# A nanobody against a Streptomycetaceae single-stranded DNA-binding protein

The surface this nanobody covers is a patch of strands and loops on a single-stranded DNA-binding protein from Streptomycetaceae. It offers a tryptophan for packing, with charged and polar side chains nearby.

Target sequence: MAVNGTQVTVIGNVATEVTYALTPGGVPVANFRLASTERRFDRAREVWVDGETQWLTVTAWRSLAGHLIDSLAKGDPVVVSGRLRVREWAEGEVKRSRVEIDARSVGHDLSRGTSRFSWAAGGRGGVPEEAGGGAGVAFGEAVPGWIVDALRGRRAAAGGDGPAAEGESGGDT

Starting nanobody: QLQLVESGGGLVQAGGSMRLSCAASRNIYDYEMGWHRQAPGKQRELVAKILFGGISYADSVKGRFTISRDNTKNTVYLQMNSLKVEDTAVYYCAAVDAETESKYWGQGTQVTVSS

Folding the sequences together gives this model.
Amino acid sequence: MAVNGTQVTVIGNVATEVTYALTPGGVPVANFRLASTERRFDRAREVWVDGETQWLTVTAWRSLAGHLIDSLAKGDPVVVSGRLRVREWAEGEVKRSRVEIDARSVGHDLSRGTSRFSWAAGGRGGVPEEAGGGAGVAFGEAVPGWIVDALRGRRAAAGGDGPAAEGESGGDT
Amino acid sequence: QLQLVESGGGLVQAGGSMRLSCAASRNIYDYEMGWHRQAPGKQRELVAKILFGGISYADSVKGRFTISRDNTKNTVYLQMNSLKVEDTAVYYCAAVDAETESKYWGQGTQVTVSS
């Protein structure tokens, strides 16, 4: 069996609330609108300018759908990778089309800010998922010492609490 | 169904300042809001837009114009400083619904910059 299709990576912002539903067969699905502003070269002025916004629908299935609803909020800067689709339909005599991505991966765009990560249940066997709130795991020899030292240095240099934490303390999964 | 009403336009001397306002008939947080302008004989061009944490400006107005919004008043502003004669145009408020991609326009407000 061959899996083909146009693979794309799109950078932009979450433009709508993430919707979440179950299909009649019980399969999770989530959707959101993605806004991506392209840059273009203005030949008359010989400079780069922001172009019009490209709007896309991002669709995610199964566990990714649940992770999206638990992780993303409107406005979040994201990188989306997946398969491009163009959905077409008719409204009376008028043909309409919409660009969609069947997402394989979605993440916060860390060039624009920070994010906190939590493993999904069962993702890393034997190592408990973090308890929310971001406390480090003291038990576990897999963390190299240079990482621990770098994290301590970053905290000291910041001179206080870091940026506001992700919203509620219930960000499991 | 979204209605947009611009105000604040008028006549101003070059080098002066002016602030445009755009009042929306409903909450604008979920819309890409923007200002466009159309000078006589020219095509309408984007001046500035704002969506959540993203703000963009046309290169010709960077450093001189500032877009902002007050979600509690459903109003978008364009502060225009260091105005030039070439900024003379009808300025339009625009909104794009992220879900449907429908675009809504205001009626426009004239800005005239005299030398």
């Amino acid at each position: 069996m061959a899996v083909n299709g146009t693979q794309v990576t799109v950078i932009g912002n979450v433009a709508t609330e993430v919707t979440y539903a179950l299909t009649p067969g019980g399969v999770p699905v989530a959707n959101f609108r993605l806004a991506s502003t392209e840059r273009r070269f203005d030949r008359a002025r010989e400079v780069w300018v922001d172009g019009e916004t490209q709007w896309l629908t991002v669709t995610a299935w199964r566990s990714l759908a649940g992770h999206l609803i638990d992780s993303l909020a409107k406005g979040d800067p994201v990188v989306v990778s997946g398969r491009l689709r163009v959905r077409e339909w008719a409204e009376g005599e008028v043909k309409r089309s919409r660009v969609e991505i069947d997402a394989r991966s979605v993440g916060h765009d860390l060039s624009r800010g920070t994010s906190r990560f939590s493993w999904a249940a069962g993702g890393r066997g034997g190592v408990p998922e973090e308890a929310g709130g971001g406390a480090g795991v003291a038990f576990g020899e897999a963390v190299p010492g240079w990482i621990v030292d770098a994290l301590r240095g970053r905290r000291a240099a910041a001179g206080g609490d870091g940026p506001a934490a992700e919203g509620e303390s219930g960000g499991d999964t | 169904q979204l209605q947009l009403v611009e105000s604040g336009g008028g006549l101003v001397q070059a080098g002066g300042s002016m602030r445009l306002s755009c009042a929306a008939s409903r909450n604008i947080y979920d819309y890409e809001m923007g200002w466009h302008r159309q000078a006589p004989g020219k095509q309408r061009e984007l001046v500035a837009k704002i969506l959540f944490g993203g703000i963009s400006y046309a290169d010709s107005v960077k450093g001189r114009f500032t877009i902002s919004r007050d979600n509690t008043k459903n109003t978008v502003y364009l502060q225009m400083n260091s105005l030039k004669v070439e900024d003379t145009a009808v300025y339009y408020c625009a909104a794009v619904d992220a879900e449907t991609e429908s675009k809504y326009w205001g009626q426009g407000t004239q800005v005239t910059v005299s030398s």

Numbering is sequential along each chain, with no antibody scheme, and every swap is in the binder. All structures and binding changes come from computer modelling of the interface, not from measurement.

In the starting design, binder Glu32, Leu51, Val96, Ala98 and Glu101 gather around target Trp55. Salt bridges join binder Glu101 to target Arg33 and binder Asp30 to target Lys74. Each step is compared with the incumbent, the best design up to that point.

## CDR3 beside target Ala15 and Trp55

Judged against the starting design, Ala98Pro confers improved predicted binding. Like alanine, the proline rests against target Ala15 and Trp55 and hydrogen-bonds through its backbone to target Arg33. Elsewhere, binder Lys49 gains a hydrogen bond and packing with target Thr37, while binder Asp59 leaves target Val47. Since the local contacts are unchanged, the ring may help by stiffening CDR3 in a suitable shape. Pro98 is carried forward.

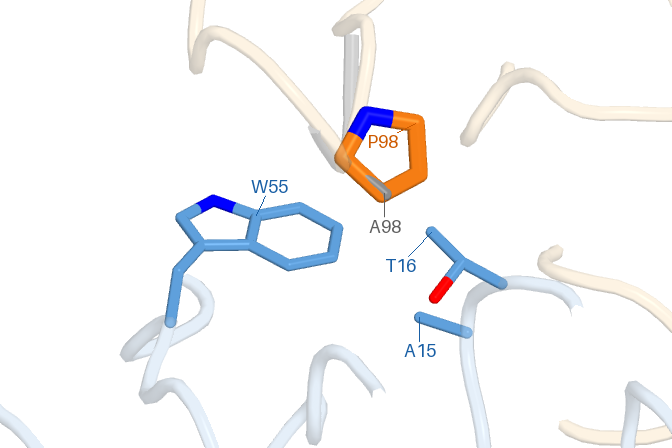
Ala98Pro beside target Ala15, Thr16 and Trp55, with the old side chain gray, the new one orange and target residues blue. Each close-up shows one of several predicted models, with close polar atoms joined by dashes; the discussion ignores those that don't recur across predictions.

Gly54Tyr with Pro98Leu probably leaves the nanobody binding far less tightly, by the model's estimate. Binder Gly54 has no steady contact to lose, whereas Pro98 sits against target Ala15 and Trp55. The variant cannot be placed reliably, so its contacts are unknown. Leucine may fit the proline's site poorly, but either swap could be responsible. Neither is kept.

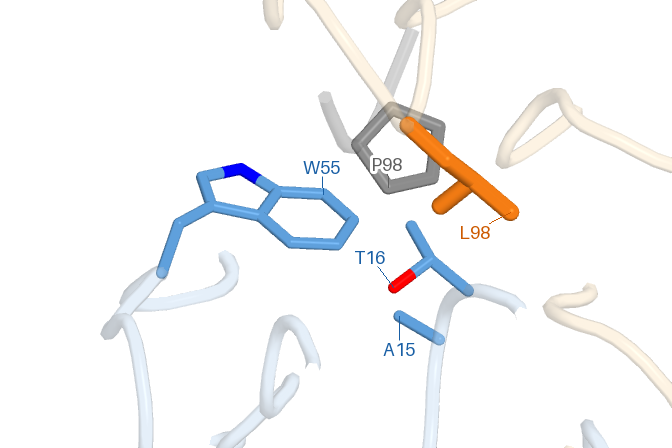
Pro98Leu laid onto the earlier pose, with target Ala15, Thr16 and Trp55.

## CDR1 and CDR2 around target Lys74

With Tyr29Glu and Phe52Gly, the binder is predicted to hold the target more firmly. Binder position 29 only grazes target Lys74 before and after. Removing the phenyl ring gives up packing against target Ala15, Lys74 and Gly75, and the binder shifts. Its Leu51 now meets target Lys74, its Gly53 forms a backbone-to-backbone hydrogen bond with that lysine, and its Glu99 reaches target Thr16.

The move costs hydrogen bonds to target Thr53 and Gly51, along with packing on target Thr37. Glycine may let CDR2 settle closer to the target loop, though neither swap is tested alone. Both enter the incumbent.

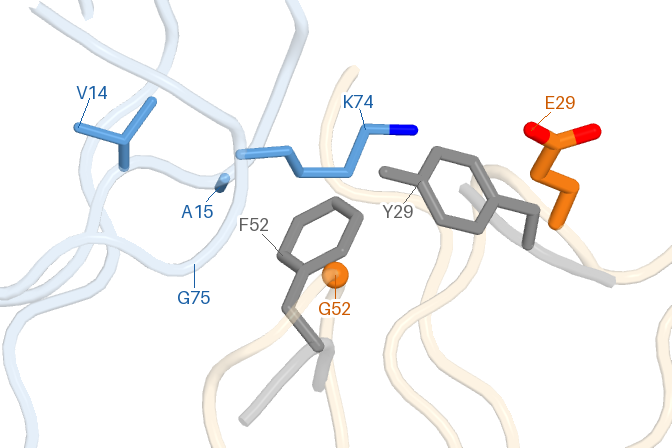
Phe52Gly and Tyr29Glu, with target Val14, Ala15, Lys74 and Gly75.

Setting Glu29Ile and Asp30Tyr against the incumbent gives a large predicted advantage to the incumbent. Binder Glu29 makes little contact, but Asp30 pairs with target Lys74, and neutral tyrosine cannot form that salt bridge. Lost charge pairing is a plausible cause, although the variant has no dependable pose to confirm it.

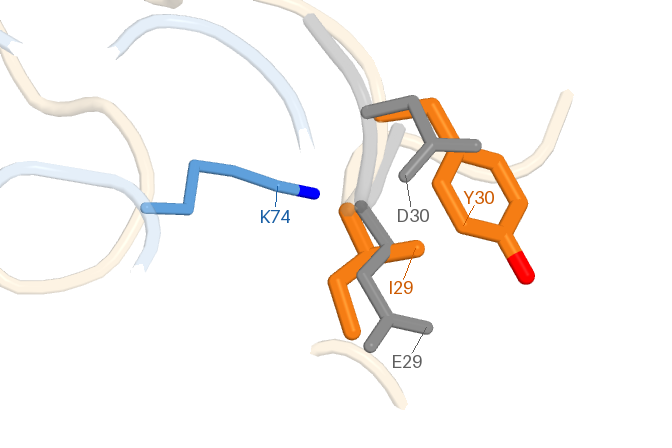
Asp30Tyr and Glu29Ile laid onto the earlier pose, near target Lys74.

## The binder's acids and the target's basic residues

Relative to the incumbent, Pro98Leu with Glu99Thr confers greatly diminished predicted binding. The swaps replace the proline against target Trp55 and a glutamate that touches target Thr16 and bonds through its backbone to target Arg98. The new arrangement is uncertain. Both variants carrying Leu98 fare badly, which casts suspicion on leucine without isolating it.

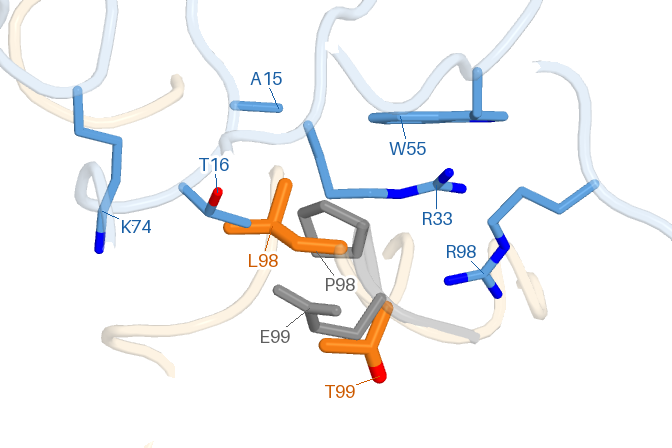
Pro98Leu and Glu99Thr laid onto the earlier pose, with target Ala15, Thr16, Arg33, Trp55 and Arg98.

Asp30Glu with Glu101Asn is expected to leave the nanobody binding much less tightly. In the incumbent, Asp30 pairs with target Lys74, while Glu101 pairs with target Arg33 and lies against target Trp55. One swap lengthens an acid, and the other shortens and neutralizes one. Either could disrupt a salt bridge, but the model finds no convincing placement. The incumbent stands.

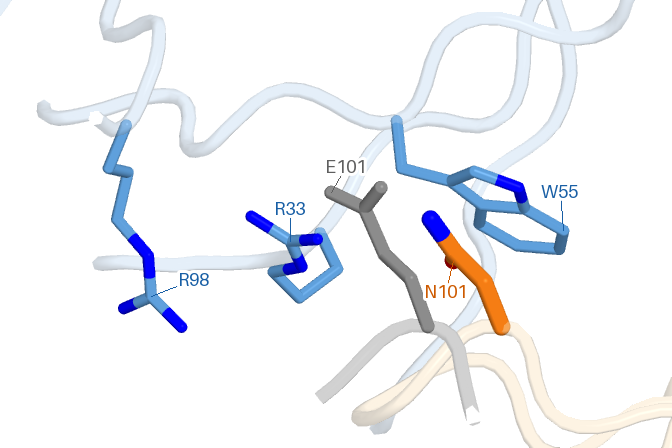
Glu101Asn, with target Arg33, Trp55 and Arg98.

## CDR2 along target Ala73 to Asp76

With Glu32Gly and Gly53Arg, the modelled binder holds the target more firmly. Binder Arg53 keeps the backbone bond to target Lys74, adds packing against target Ala73 and forms a salt bridge with target Asp76. Binder position 32 gives up its contact with target Trp55.

As the pose shifts, binder Lys49 trades its hydrogen bond to target Thr37 for a salt bridge with target Asp50, and binder Asp59 loses a salt bridge to target Arg39. A long, positive side chain reaching an acid is an appealing explanation, but removing Glu32 may also contribute. Both swaps are carried forward.

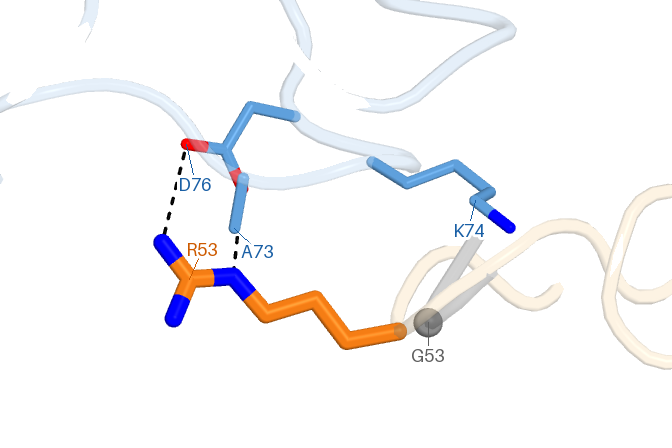
Gly53Arg, with target Ala73, Lys74 and Asp76.

Leu51Gln and Arg53Lys versus the incumbent: the computed advantage lies heavily with the incumbent. In a shifted pose, glutamine retains leucine's packing against target Ala15 and Lys74 and adds a hydrogen bond to the Ala15 backbone. Binder Lys53 keeps the backbone bond but loses target Ala73 and Asp76. Positive charge alone may be insufficient here, or burying a polar amide may cost more than its hydrogen bond returns.

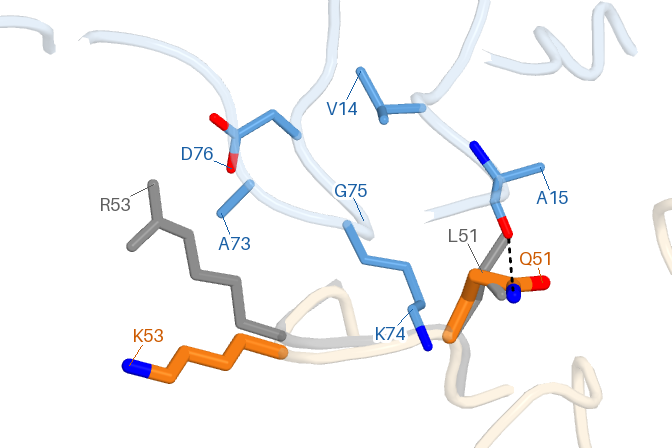
Leu51Gln and Arg53Lys, with target Ala15, Ala73, Lys74 and Asp76.

Judged against the incumbent, Arg53Trp with Gly54Tyr diminishes predicted binding. The binder moves, and the tryptophan lies against target Gly75, Asp76, Pro77 and Ala165, hydrogen-bonding to Asp76 and the Lys74 backbone. The tyrosine contacts target Asn13, Gly75, Arg112 and Gly167, with hydrogen bonds to Arg112 and the Ser169 backbone. This broader footprint apparently does not repay the lost salt bridge or the altered pose, and both swaps are dropped.

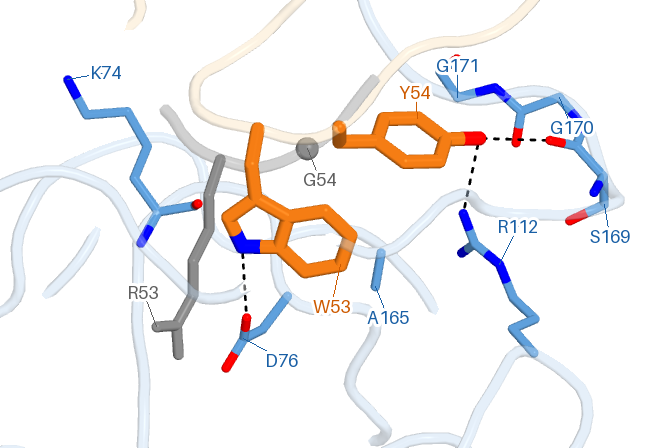
Arg53Trp and Gly54Tyr, with target Lys74, Asp76, Arg112, Ala165 and Ser169.

Leu51Thr with Ile55Tyr probably leaves binding far weaker, according to the prediction. Binder Leu51 nestles against target Ala15 and Lys74, while binder Ile55 has no stable partner. The shorter, more polar threonine may lose that packing, though with no trustworthy pose the tyrosine cannot be excluded as the cause.

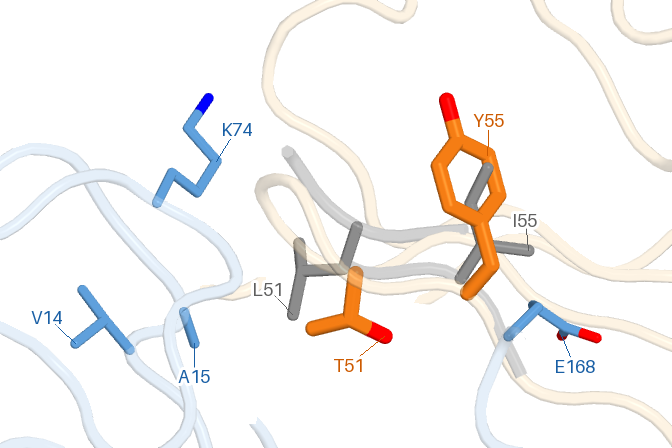
Leu51Thr and Ile55Tyr laid onto the earlier pose, with target Val14, Ala15, Lys74 and Glu168.

## The CDR3 contacts and the flank of CDR2

With Ile55Pro and Glu99Trp, the binder is predicted to hold the target much less firmly. Binder position 55 makes no steady contact in either form. The tryptophan keeps the contact with target Thr16 and the backbone bond to target Arg98, and adds packing on target Arg33, but the salt bridge to Arg98 disappears. Lost charge, added bulk or a proline distorting CDR2 could each contribute.

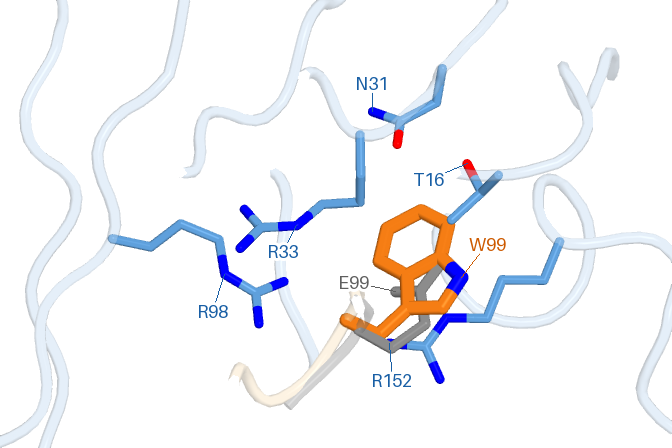
Glu99Trp with the old binder laid onto the new pose, near target Thr16, Arg33 and Arg98.

Between Val96Leu and the incumbent, predicted binding strongly favors the incumbent. Both side chains lie against target Trp55, so the contacts do not explain the gap. Because this swap comes alone, it suggests that the site is sensitive to shape and suits the compact, beta-branched valine.

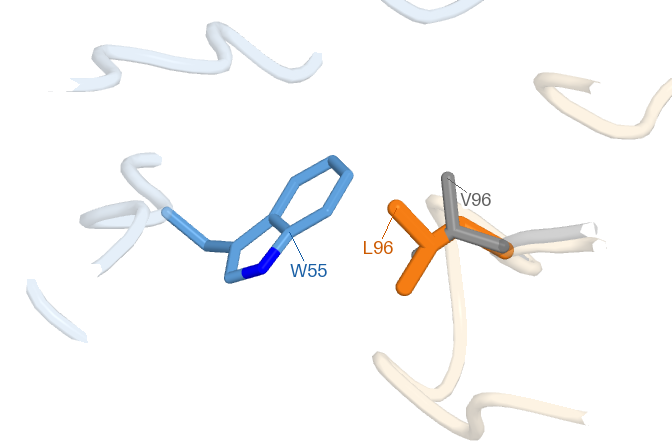
Val96Leu beside target Trp55.

Compared with the incumbent, Ser56Thr confers essentially no change in predicted binding. Neither residue steadily contacts the target in this pose, so the added methyl group presumably has little to affect. Serine stays.

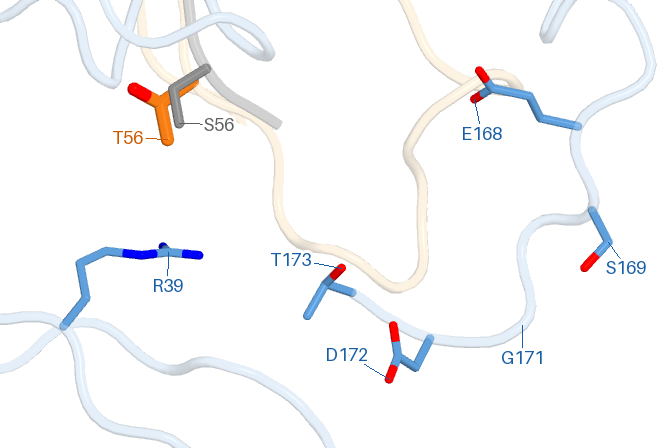
Ser56Thr, with target Arg39, Glu168, Ser169 and Asp172.

Gly54Asn with Glu99Gln is expected to leave the nanobody binding about as tightly. The pose shifts, the asparagine settles against target Gly75, and binder Glu45 meets target Arg45. The glutamine loses the salt bridge to target Arg98 but keeps the backbone bond to it and the packing on target Thr16. That salt bridge may be dispensable, or the new contacts may offset its loss. The incumbent is retained.

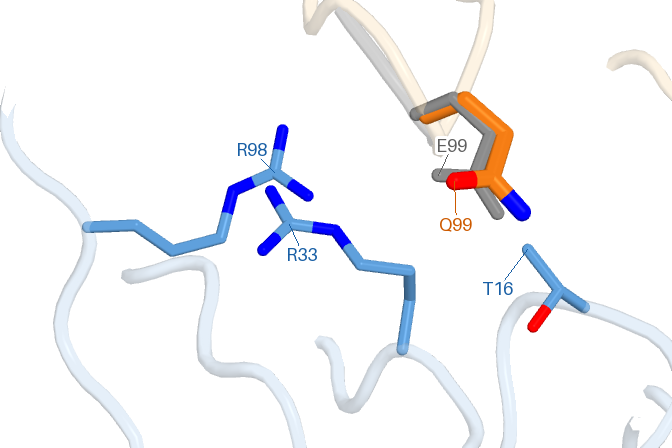
Glu99Gln, with target Thr16, Arg33 and Arg98.

## Binder position 53 and target Asp76

With Arg53Ser, the modelled binder holds the target less firmly. Serine only brushes target Lys74 and Gly75, giving up the Ala73 packing, the Lys74 backbone bond and the Asp76 salt bridge. In the shifted pose, binder Lys49 regains target Thr37 and binder Asp59 regains target Arg39, apparently without making up the difference. This single swap supports a contribution from arginine itself.

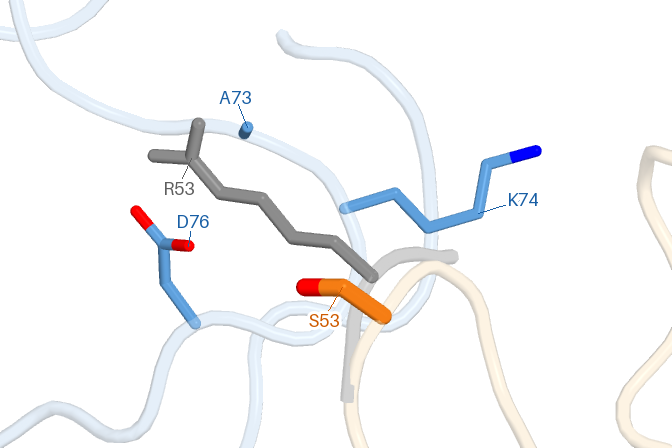
Arg53Ser, with target Ala73, Lys74 and Asp76.

## The interface as a whole

The best design of the series carries Tyr29Glu, Glu32Gly, Phe52Gly, Gly53Arg and Ala98Pro. It is predicted to bind far better than the start, and its interface is modelled with confidence.

Final nanobody: QLQLVESGGGLVQAGGSMRLSCAASRNIEDYGMGWHRQAPGKQRELVAKILGRGISYADSVKGRFTISRDNTKNTVYLQMNSLKVEDTAVYYCAAVDPETESKYWGQGTQVTVSS

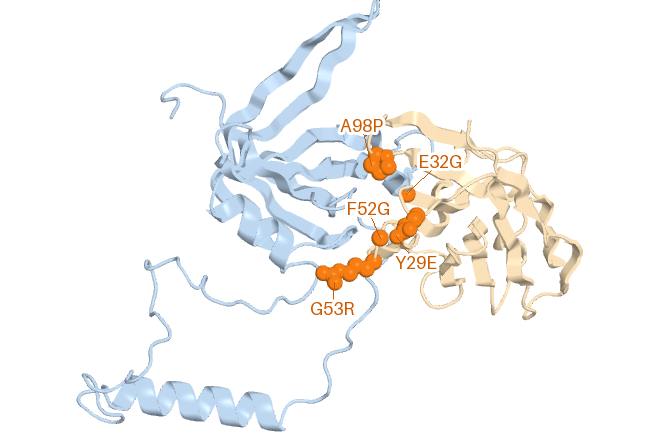
The final complex, with the target pale blue, the binder pale orange and side chains that differ from the start as orange spheres.

Around target Trp55, the predictions favor compact nonpolar side chains, namely valine at binder position 96 and proline at 98, with binder Leu51 covering target Ala15 and Lys74. They also favor matched charges: binder Asp30 with target Lys74, binder Glu101 with target Arg33, and binder Arg53 with target Asp76. Glycines at binder positions 32 and 52 and glutamate at 29 accompany the preferred pose. Single swaps support Arg53, Val96 and Pro98, while the other preferences rest on paired changes.

Modest polar changes appear tolerated at binder position 56, and at 54 and 99 together. The predictions argue against leucine at 96 or 98 and against giving up Arg53. Less certainly, they disfavor polar residues at 51, changes to the acids at 30 and 101, and large aromatics at 53 to 55 or 99, even where these add contacts.